# Fitting a nanobody to the helices of an HPt domain

An aspartate stood out on our target, its negative charge set between an arginine and a leucine on one helix. The target was an HPt domain-containing protein from Rhodobacterales, possibly a single domain of it.

Target sequence: MRAENVVALRLCEQIRQDAEPIAAIYRDLGTASAEHVVSRALGELALAMAGLADRVRAHDLADLDRQLRRLQGMAGPLGMVSLAEVAGDVRVCLTRADVTAFAAVWARLLRVAERSLSADTDLLDQTI

Starting nanobody: DVQLVESGGGLVQAGGSLRLSCAASGFTFDNSLMYWGRQAPGKGREWVSGILLFFGITAYAKSVKGRFTISRDNAKNTLYLQMNNLKPEDTALYYCARRGRNDPSGFYWGQGTQVTVSS

A model of the two together, with the target as the first chain:
């Protein structure tokens, strides 16, 4: 739970990213190896998100909680704080069987995922 | 809290192979970068190979790519380095390492295991 207010008058999606996990990868591995590792990790996250979107569009929710937990596990090492948080919020909606909240929070997950990935991948754009 | 214990080093002839192990405890083995480094006598520490544990994505220093393979066994909390086609310049103290989760500026590494490659 953030203590700070976000701008309430606009429908802009605020994202929070922690730069340190990726920066540490660059410091430890050097530029070339870190670009390789981070690019592949972002690609796997984008594929996982696209797969989730496909399943929800098809109304296939049977394994959705496990897939959202996996998405959270991917987001952590990349410092994608908002993505992990919203994925958790979707899981709460699943647990409560709250269809209206699910639709809203799912749409938010898609926007946050797009914003979190927008600089480094075309894959999410192609599938959404 | 975090412990890393390397093993599997030894004396080997050039062209030979060794498999190093790093037994890890005191942290979740599924969401961090771990790697092997080495230090030759009179030289600084050098990064060798790394793995982003959750993803299983690996990377290698140019000098070892194609000869060394990093892997892990999550059930055993163990990181491995398979070293093939060893060369005398691979002679070094080998250690596994990770950054602290609660202190990203801190490193954890073991005491290391010696690898000596004779001509």
């Amino acid at each position: 739970m953030r203590a700070e207010n976000v701008v309430a008058l606009r429908l802009c999606e605020q994202i929070r990213q922690d730069a340190e996990p990726i920066a540490a990868i660059y410091r430890d591995l050097g530029t070339a190896s870190a670009e390789h590792v981070v690019s592949r990790a972002l690609g796997e996250l984008a594929l996982a998100m696209a797969g989730l979107a496909d399943r929800v569009r098809a109304h296939d929710l049977a394994d959705l909680d496990r897939q959202l937990r996996r998405l959270q596990g991917m987001a952590g090492p990349l410092g994608m704080v908002s993505l992990a948080e919203v994925a958790g919020d979707v899981r709460v909606c699943l647990t409560r069987a709250d269809v209206t909240a699910f639709a809203a929070v799912w749409a938010r997950l898609l926007r946050v995922a797009e914003r979190s990935l927008s600089a480094d991948t075309d894959l999410l754009d192609q599938t959404i | 809290d975090v412990q890393l214990v390397e093993s599997g080093g030894g004396l080997v002839q050039a062209g030979g192979s060794l498999r190093l192990s790093c037994a890890a405890s005191g942290f979740t083995f599924d969401n961090s970068l771990m790697y092997w480094g080495r230090q030759a006598p009179g030289k600084g520490r050098e990064w060798v190979s790394g793995i982003l544990l959750f993803f299983g994505i690996t990377a290698y220093a140019k000098s070892v790519k194609g000869r060394f393979t990093i892997s892990r066994d999550n059930a055993k909390n163990t990181l491995y380095l398979q070293m093939n086609n060893l060369k005398p310049e691979d002679t070094a103290l080998y250690y596994c390492a990770r950054r602290g989760r609660n202190d990203p500026s801190g490193f954890y590494w073991g005491q290391g295991t010696q690898v000596t490659v004779s001509s």

Every structure here was predicted, and every change in binding came from a model's scoring rather than a measurement. Numbering runs sequentially along each chain, not by an antibody scheme. Each variant was made from the incumbent, the best design so far, and compared with it.

## Phe55Ile

Let's begin in CDR2, where the binder's Phe55 lay against the target's Ala41, Glu44, Met74, Pro77 and Leu78. Phe55Ile was predicted to be severely damaging. No reliable binding pose emerged, perhaps because a short, branched side chain could not span that patch as the ring had.

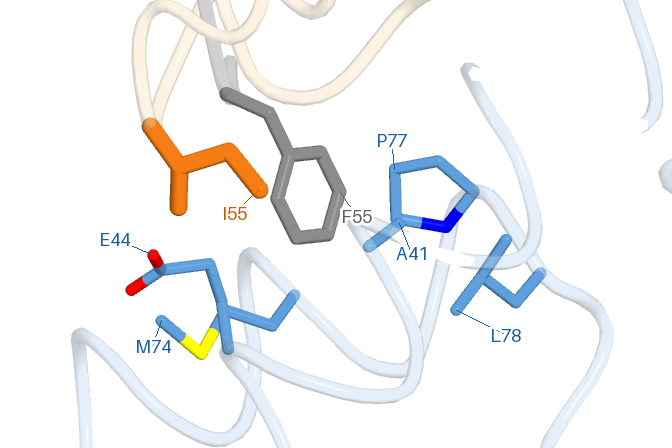
Phe55Ile, with the old side chain gray, the new one orange, and target residues including Ala41, Met74 and Leu78 blue. Throughout, dashed lines are the polar contacts of just the one model drawn; the text goes by what most predictions agree on, which may be fewer bonds.

## Leu33Ala and Phe55Met

This variant put methionine in place of the same ring and alanine in place of CDR1's Leu33, which touched target Ile25 and Leu29. It was far inferior by the score and could not be placed confidently. Lost hydrophobic surface was a plausible cause, at either position or both.

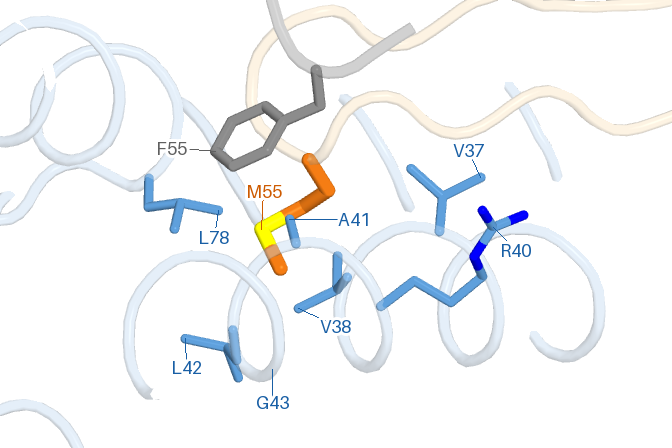
Phe55Met laid onto the earlier pose, near target Val37, Ala41 and Leu78.

## Asn31Asp and Tyr35Glu

In CDR1, Asn31 grazed target Pro77, and Tyr35 rested on target Asp28. Asn31Asp with Tyr35Glu was predicted to be damaging. The pose became uncertain, and an acid facing Asp28 may have been repelled.

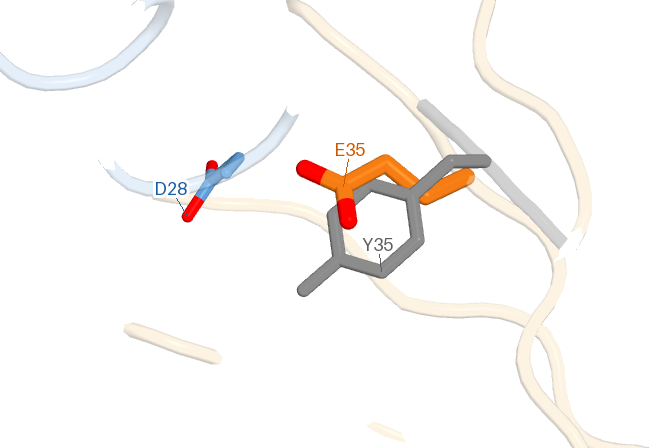
Tyr35Glu beside target Asp28.

## Arg99Tyr

Arg99 in CDR3 formed a salt bridge with target Asp28, leaned on Ala24 and sat near the like-charged Arg27. The score put Arg99Tyr far below the incumbent. No convincing complex formed, suggesting that the salt bridge mattered more than any relief from repulsion.

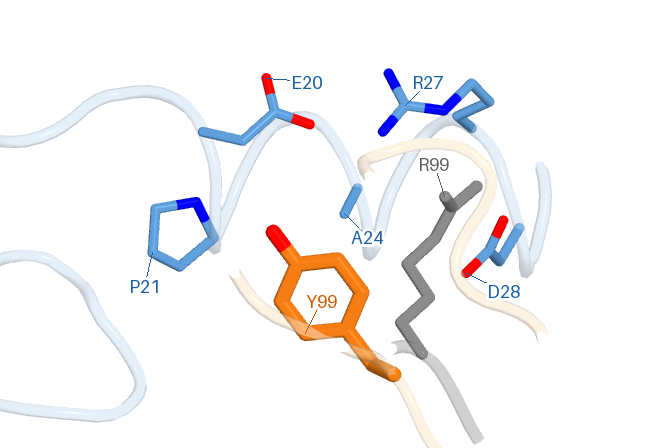
Arg99Tyr with target Ala24, Arg27 and Asp28.

## Phe54Pro

Back in CDR2, Phe54 covered target Arg70, Gly73 and Met74. Phe54Pro was predicted to be tolerated, scoring about level, and the incumbent stayed. Proline kept only Gly73, while the binder's Leu52 gained contact with target Ile25, possibly offsetting the loss.

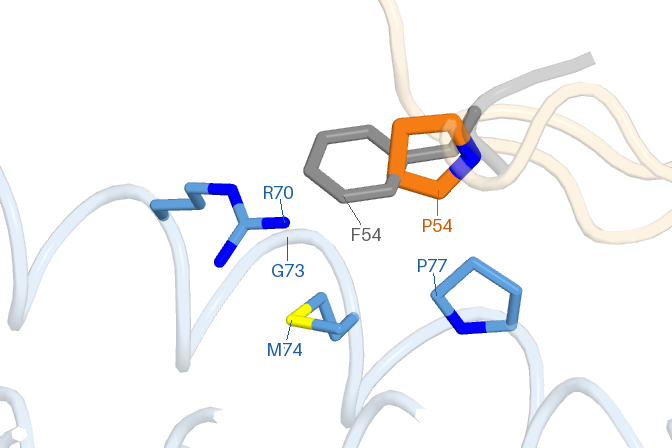
Phe54Pro near target Arg70, Gly73, Met74 and Pro77.

## Phe54Asn

What about asparagine in place of that ring on Arg70, Gly73 and Met74? Phe54Asn was far inferior by the score, with no dependable pose. Since proline had been tolerated, the likelier problem was a polar amide shielded from water, rather than lost bulk.

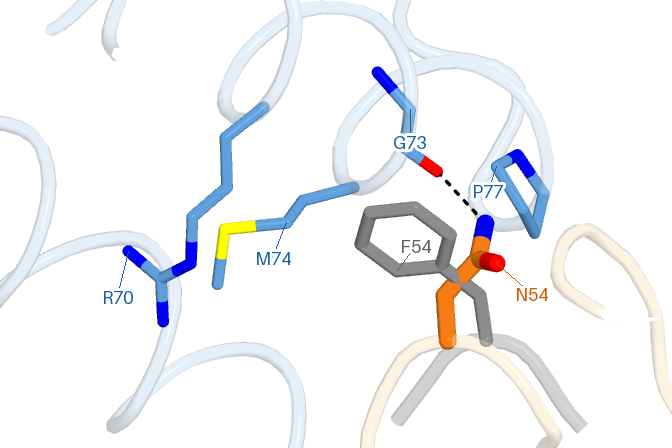
Phe54Asn near target Arg70, Gly73, Met74 and Pro77.

## Asn31Asp and Tyr35Lys

Asn31Asp returned at the edge of target Pro77, now with lysine replacing the Tyr35 that rested on target Asp28. The pair was predicted to be strongly advantageous and became the incumbent. Asp31 made no steady contact, Lys35 only brushed Asp28, and the binder's Phe107 settled against that aspartate.

Compare the Tyr35Glu variant, which differed only at position 35. Lysine clearly outscored glutamate, probably through attraction to Asp28, although the sparse contacts did not explain so large a gain. Asp31's own contribution remained unknown.

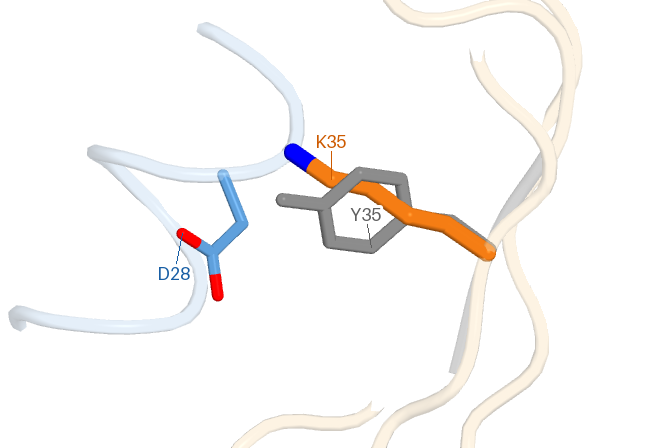
Tyr35Lys beside target Asp28.

## Ile57Trp, Arg99Asn and Pro104Trp

The binder's Ile57, in CDR2, lay on target Val37, Arg40 and Ala41. In CDR3, Arg99 bridged to target Asp28, and Pro104's backbone hydrogen-bonded to target Arg27. Together, Ile57Trp, Arg99Asn and Pro104Trp were predicted to be highly damaging. The model found no secure pose, and crowding or the lost charge could each have contributed.

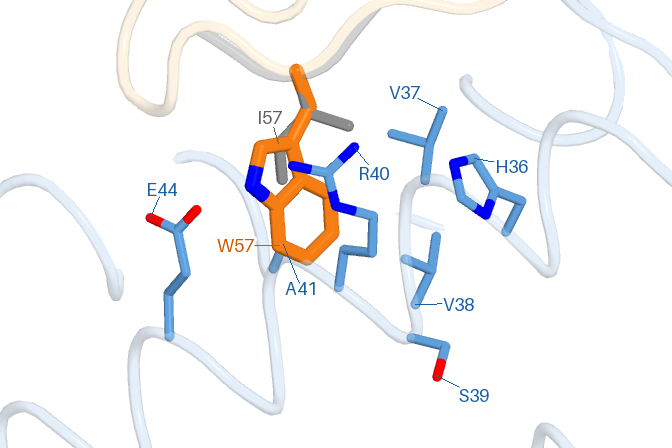
Ile57Trp laid onto the earlier pose, near target Val37, Arg40 and Ala41.

## Phe107Ile

Phe107 in CDR3 pressed on target Asp28. Phe107Ile was superior by the score and was carried forward. Isoleucine scarcely reached Asp28, but the binder's Arg99 now nestled against it, and Arg101 met target Gly76. A smaller neighbor may have given the binder's positive side chains better access to the aspartate.

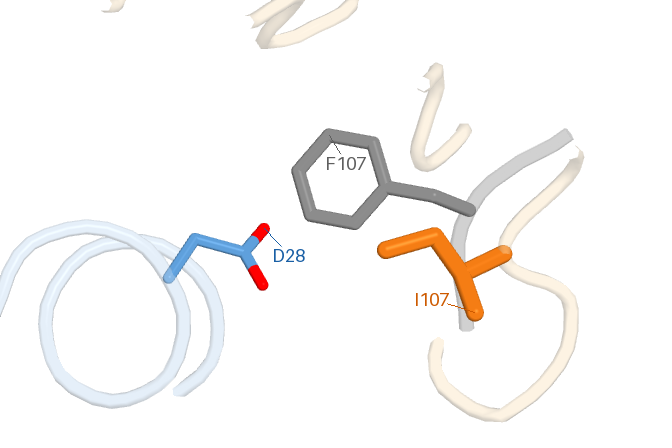
Phe107Ile beside target Asp28.

## Ala59His

Ala59 in CDR2 lightly touched target Leu29, Ser33 and Val37. Severe damage was predicted for Ala59His, and the pose was left unresolved. There was probably too little room for an imidazole ring.

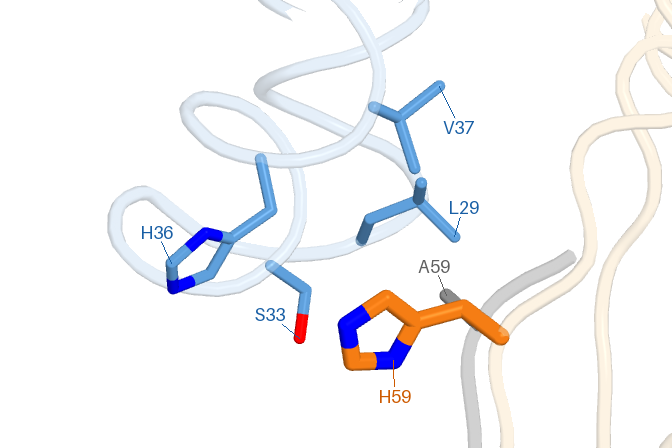
Ala59His among target Leu29, Ser33, His36 and Val37.

## Pro104Asn and Ile107Phe

By now the binder's Pro104 rested on target Glu20, while Ile107 skimmed target Asp28. Pro104Asn with the reversion Ile107Phe proved inferior by the score. Asn104 held no steady contact, and Phe107 returned to Asp28. Meanwhile, Lys35 lost a salt bridge to that aspartate, Arg99 lost its packing there, and Arg101 left target Gly76. That fitted the idea of crowding around Asp28, though losing the proline may also have counted.

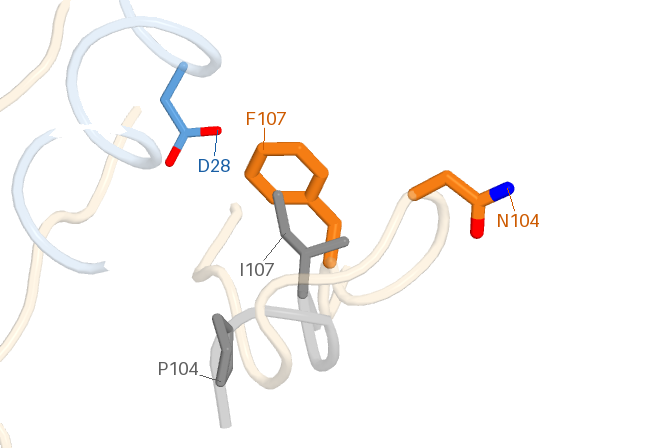
Pro104Asn and Ile107Phe with target Asp28, the old binder laid onto the new pose.

## Phe54Tyr and Arg99Thr

Here tyrosine replaced Phe54, over target Arg70, Gly73 and Met74, and threonine replaced Arg99, the partner of target Ala24 and Asp28. By the score, the variant was far inferior. Tyr54 kept Gly73 and Met74 and hydrogen-bonded to Arg70's backbone, but Thr99 hardly reached Asp28, and the binder's Arg101 lost Gly76. The missing salt bridge was the natural suspect, given Arg99Tyr, but the two substitutions were not separated.

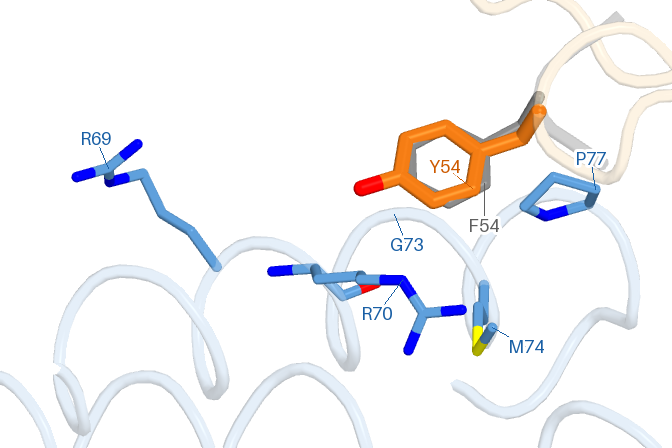
Phe54Tyr near target Arg70, Gly73 and Met74.

## Leu33Val and Pro104Leu

The incumbent's Leu33 lay against target Asp28 and Leu29, and its Pro104 against Glu20. Leu33Val with Pro104Leu was predicted to be very damaging. Valine merely grazed target Ile25, Asp28 and Leu29, and Leu104 found no lasting partner. Looser packing at either site could have been responsible.

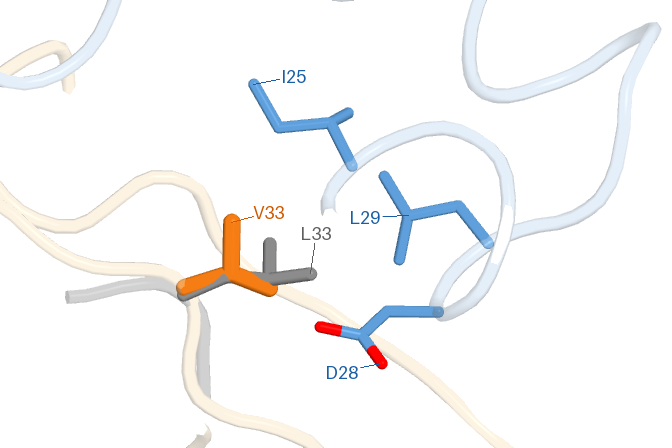
Leu33Val with target Ile25, Asp28 and Leu29.

## Phe55Asn

The binder's Phe55 still sat among target Ala41, Glu44, Met74, Pro77 and Leu78. Phe55Asn came out far inferior by the score, without a trustworthy pose. A small polar group presumably could not fill this largely nonpolar patch.

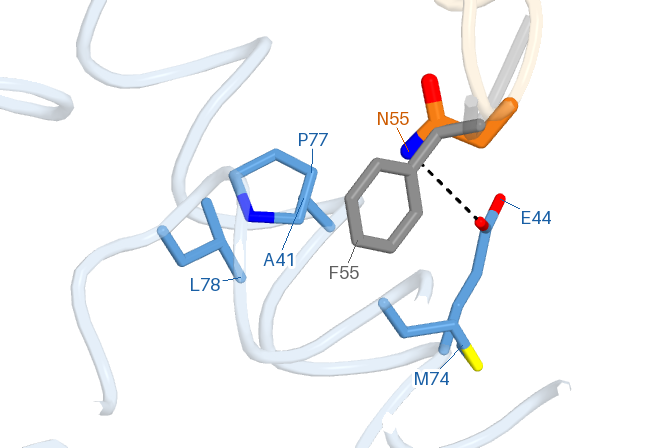
Phe55Asn among target Ala41, Glu44, Met74, Pro77 and Leu78.

## Phe54Pro, with Asp31, Lys35 and Ile107

Proline again replaced the ring on target Arg70, Gly73 and Met74. This time it was predicted to be advantageous, and it was kept. Pro54 touched target Pro77, while the binder's Phe55 lost that contact and Arg101 lost Gly76. These contacts did not explain the gain, though proline may have stiffened the loop. Notice that the same substitution fared differently once the rest of the binder had changed.

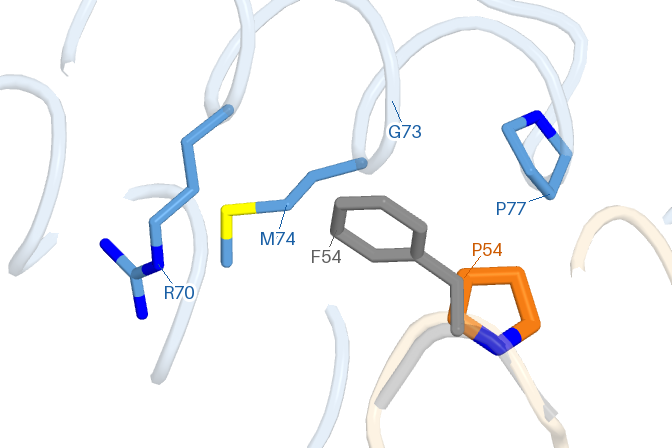
Phe54Pro with target Arg70, Gly73, Met74 and Pro77.

## Phe29Leu, Gly56Asp and Arg101Leu

The binder's Phe29 in CDR1 and Gly56 in CDR2 had no consistent target contact, and CDR3's Arg101 just reached target Pro21. With Phe29Leu, Gly56Asp and Arg101Leu, the variant was superior by the score and took over as incumbent.

The binder's Leu29 and Asp56 remained without steady partners, but Leu101 tucked against target Pro21, Ile25 and Pro77. Elsewhere, Leu33 gained target Ile25, Pro54 shifted from Pro77 to Gly73 and Met74, and Lys35 lost a hydrogen bond to Asp28's backbone. Leucine's nonpolar fit at 101 was a plausible explanation, but no variant isolated it.

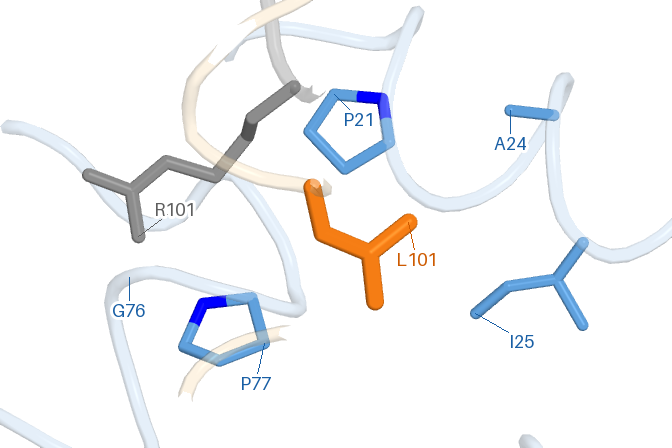
Arg101Leu near target Pro21, Ile25 and Pro77.

## Ile57Tyr

The binder's Ile57 still lay along target Val37, Arg40 and Ala41. Ile57Tyr was predicted to be severely damaging. Yet tyrosine retained those partners and added packing and a hydrogen bond with target Glu44. The contacts did not account for the result, though the larger ring may have strained the fit.

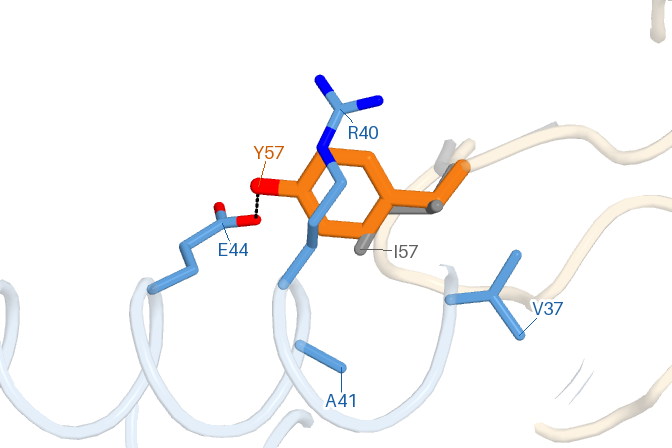
Ile57Tyr with target Val37, Arg40, Ala41 and Glu44.

## The substitutions carried forward

The overall best design carried Phe29Leu, Asn31Asp, Tyr35Lys, Phe54Pro, Gly56Asp, Arg101Leu and Phe107Ile. It was far superior to the start by the score, and its interface was confidently predicted.

Final nanobody: DVQLVESGGGLVQAGGSLRLSCAASGFTLDDSLMKWGRQAPGKGREWVSGILLPFDITAYAKSVKGRFTISRDNAKNTLYLQMNNLKPEDTALYYCARRGLNDPSGIYWGQGTQVTVSS

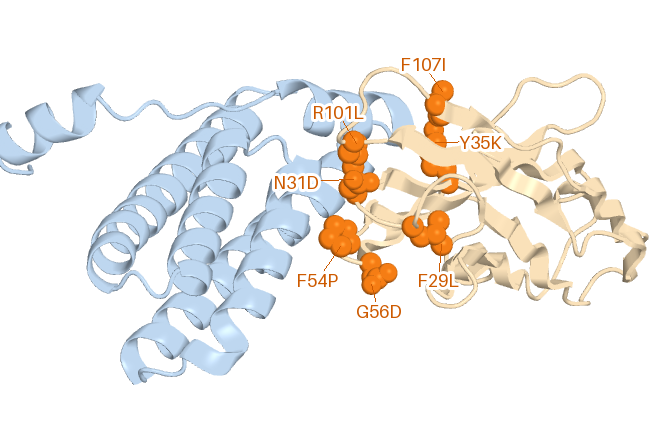
The final complex, with the target pale blue, the binder pale orange, and side chains that differ from the start as orange spheres.

So what did this target want from a binder? Around its Asp28, the predictions favored positive charge: Lys35 and Arg99 both formed salt bridges in the final model, with isoleucine preferred to phenylalanine nearby at 107. Across its helices, they favored closely fitted nonpolar side chains: Phe55 on target Ala41, Met74 and Leu78, Ile57 on Val37, Arg40 and Ala41, and Leu33 on Ile25 and Leu29. Proline suited binder position 54, and Leu101, which arrived with other substitutions, covered target Pro21, Ile25 and Pro77. The binder's Trp47 and Leu52 added packing but were never varied.

The predictions argued against replacing Phe55 or Arg99, putting asparagine at 54, or introducing a ring at 57 or 59, even where it added contacts. From combined substitutions, they also cautioned against an acid at 35, a shorter side chain at 33, and replacing Pro104.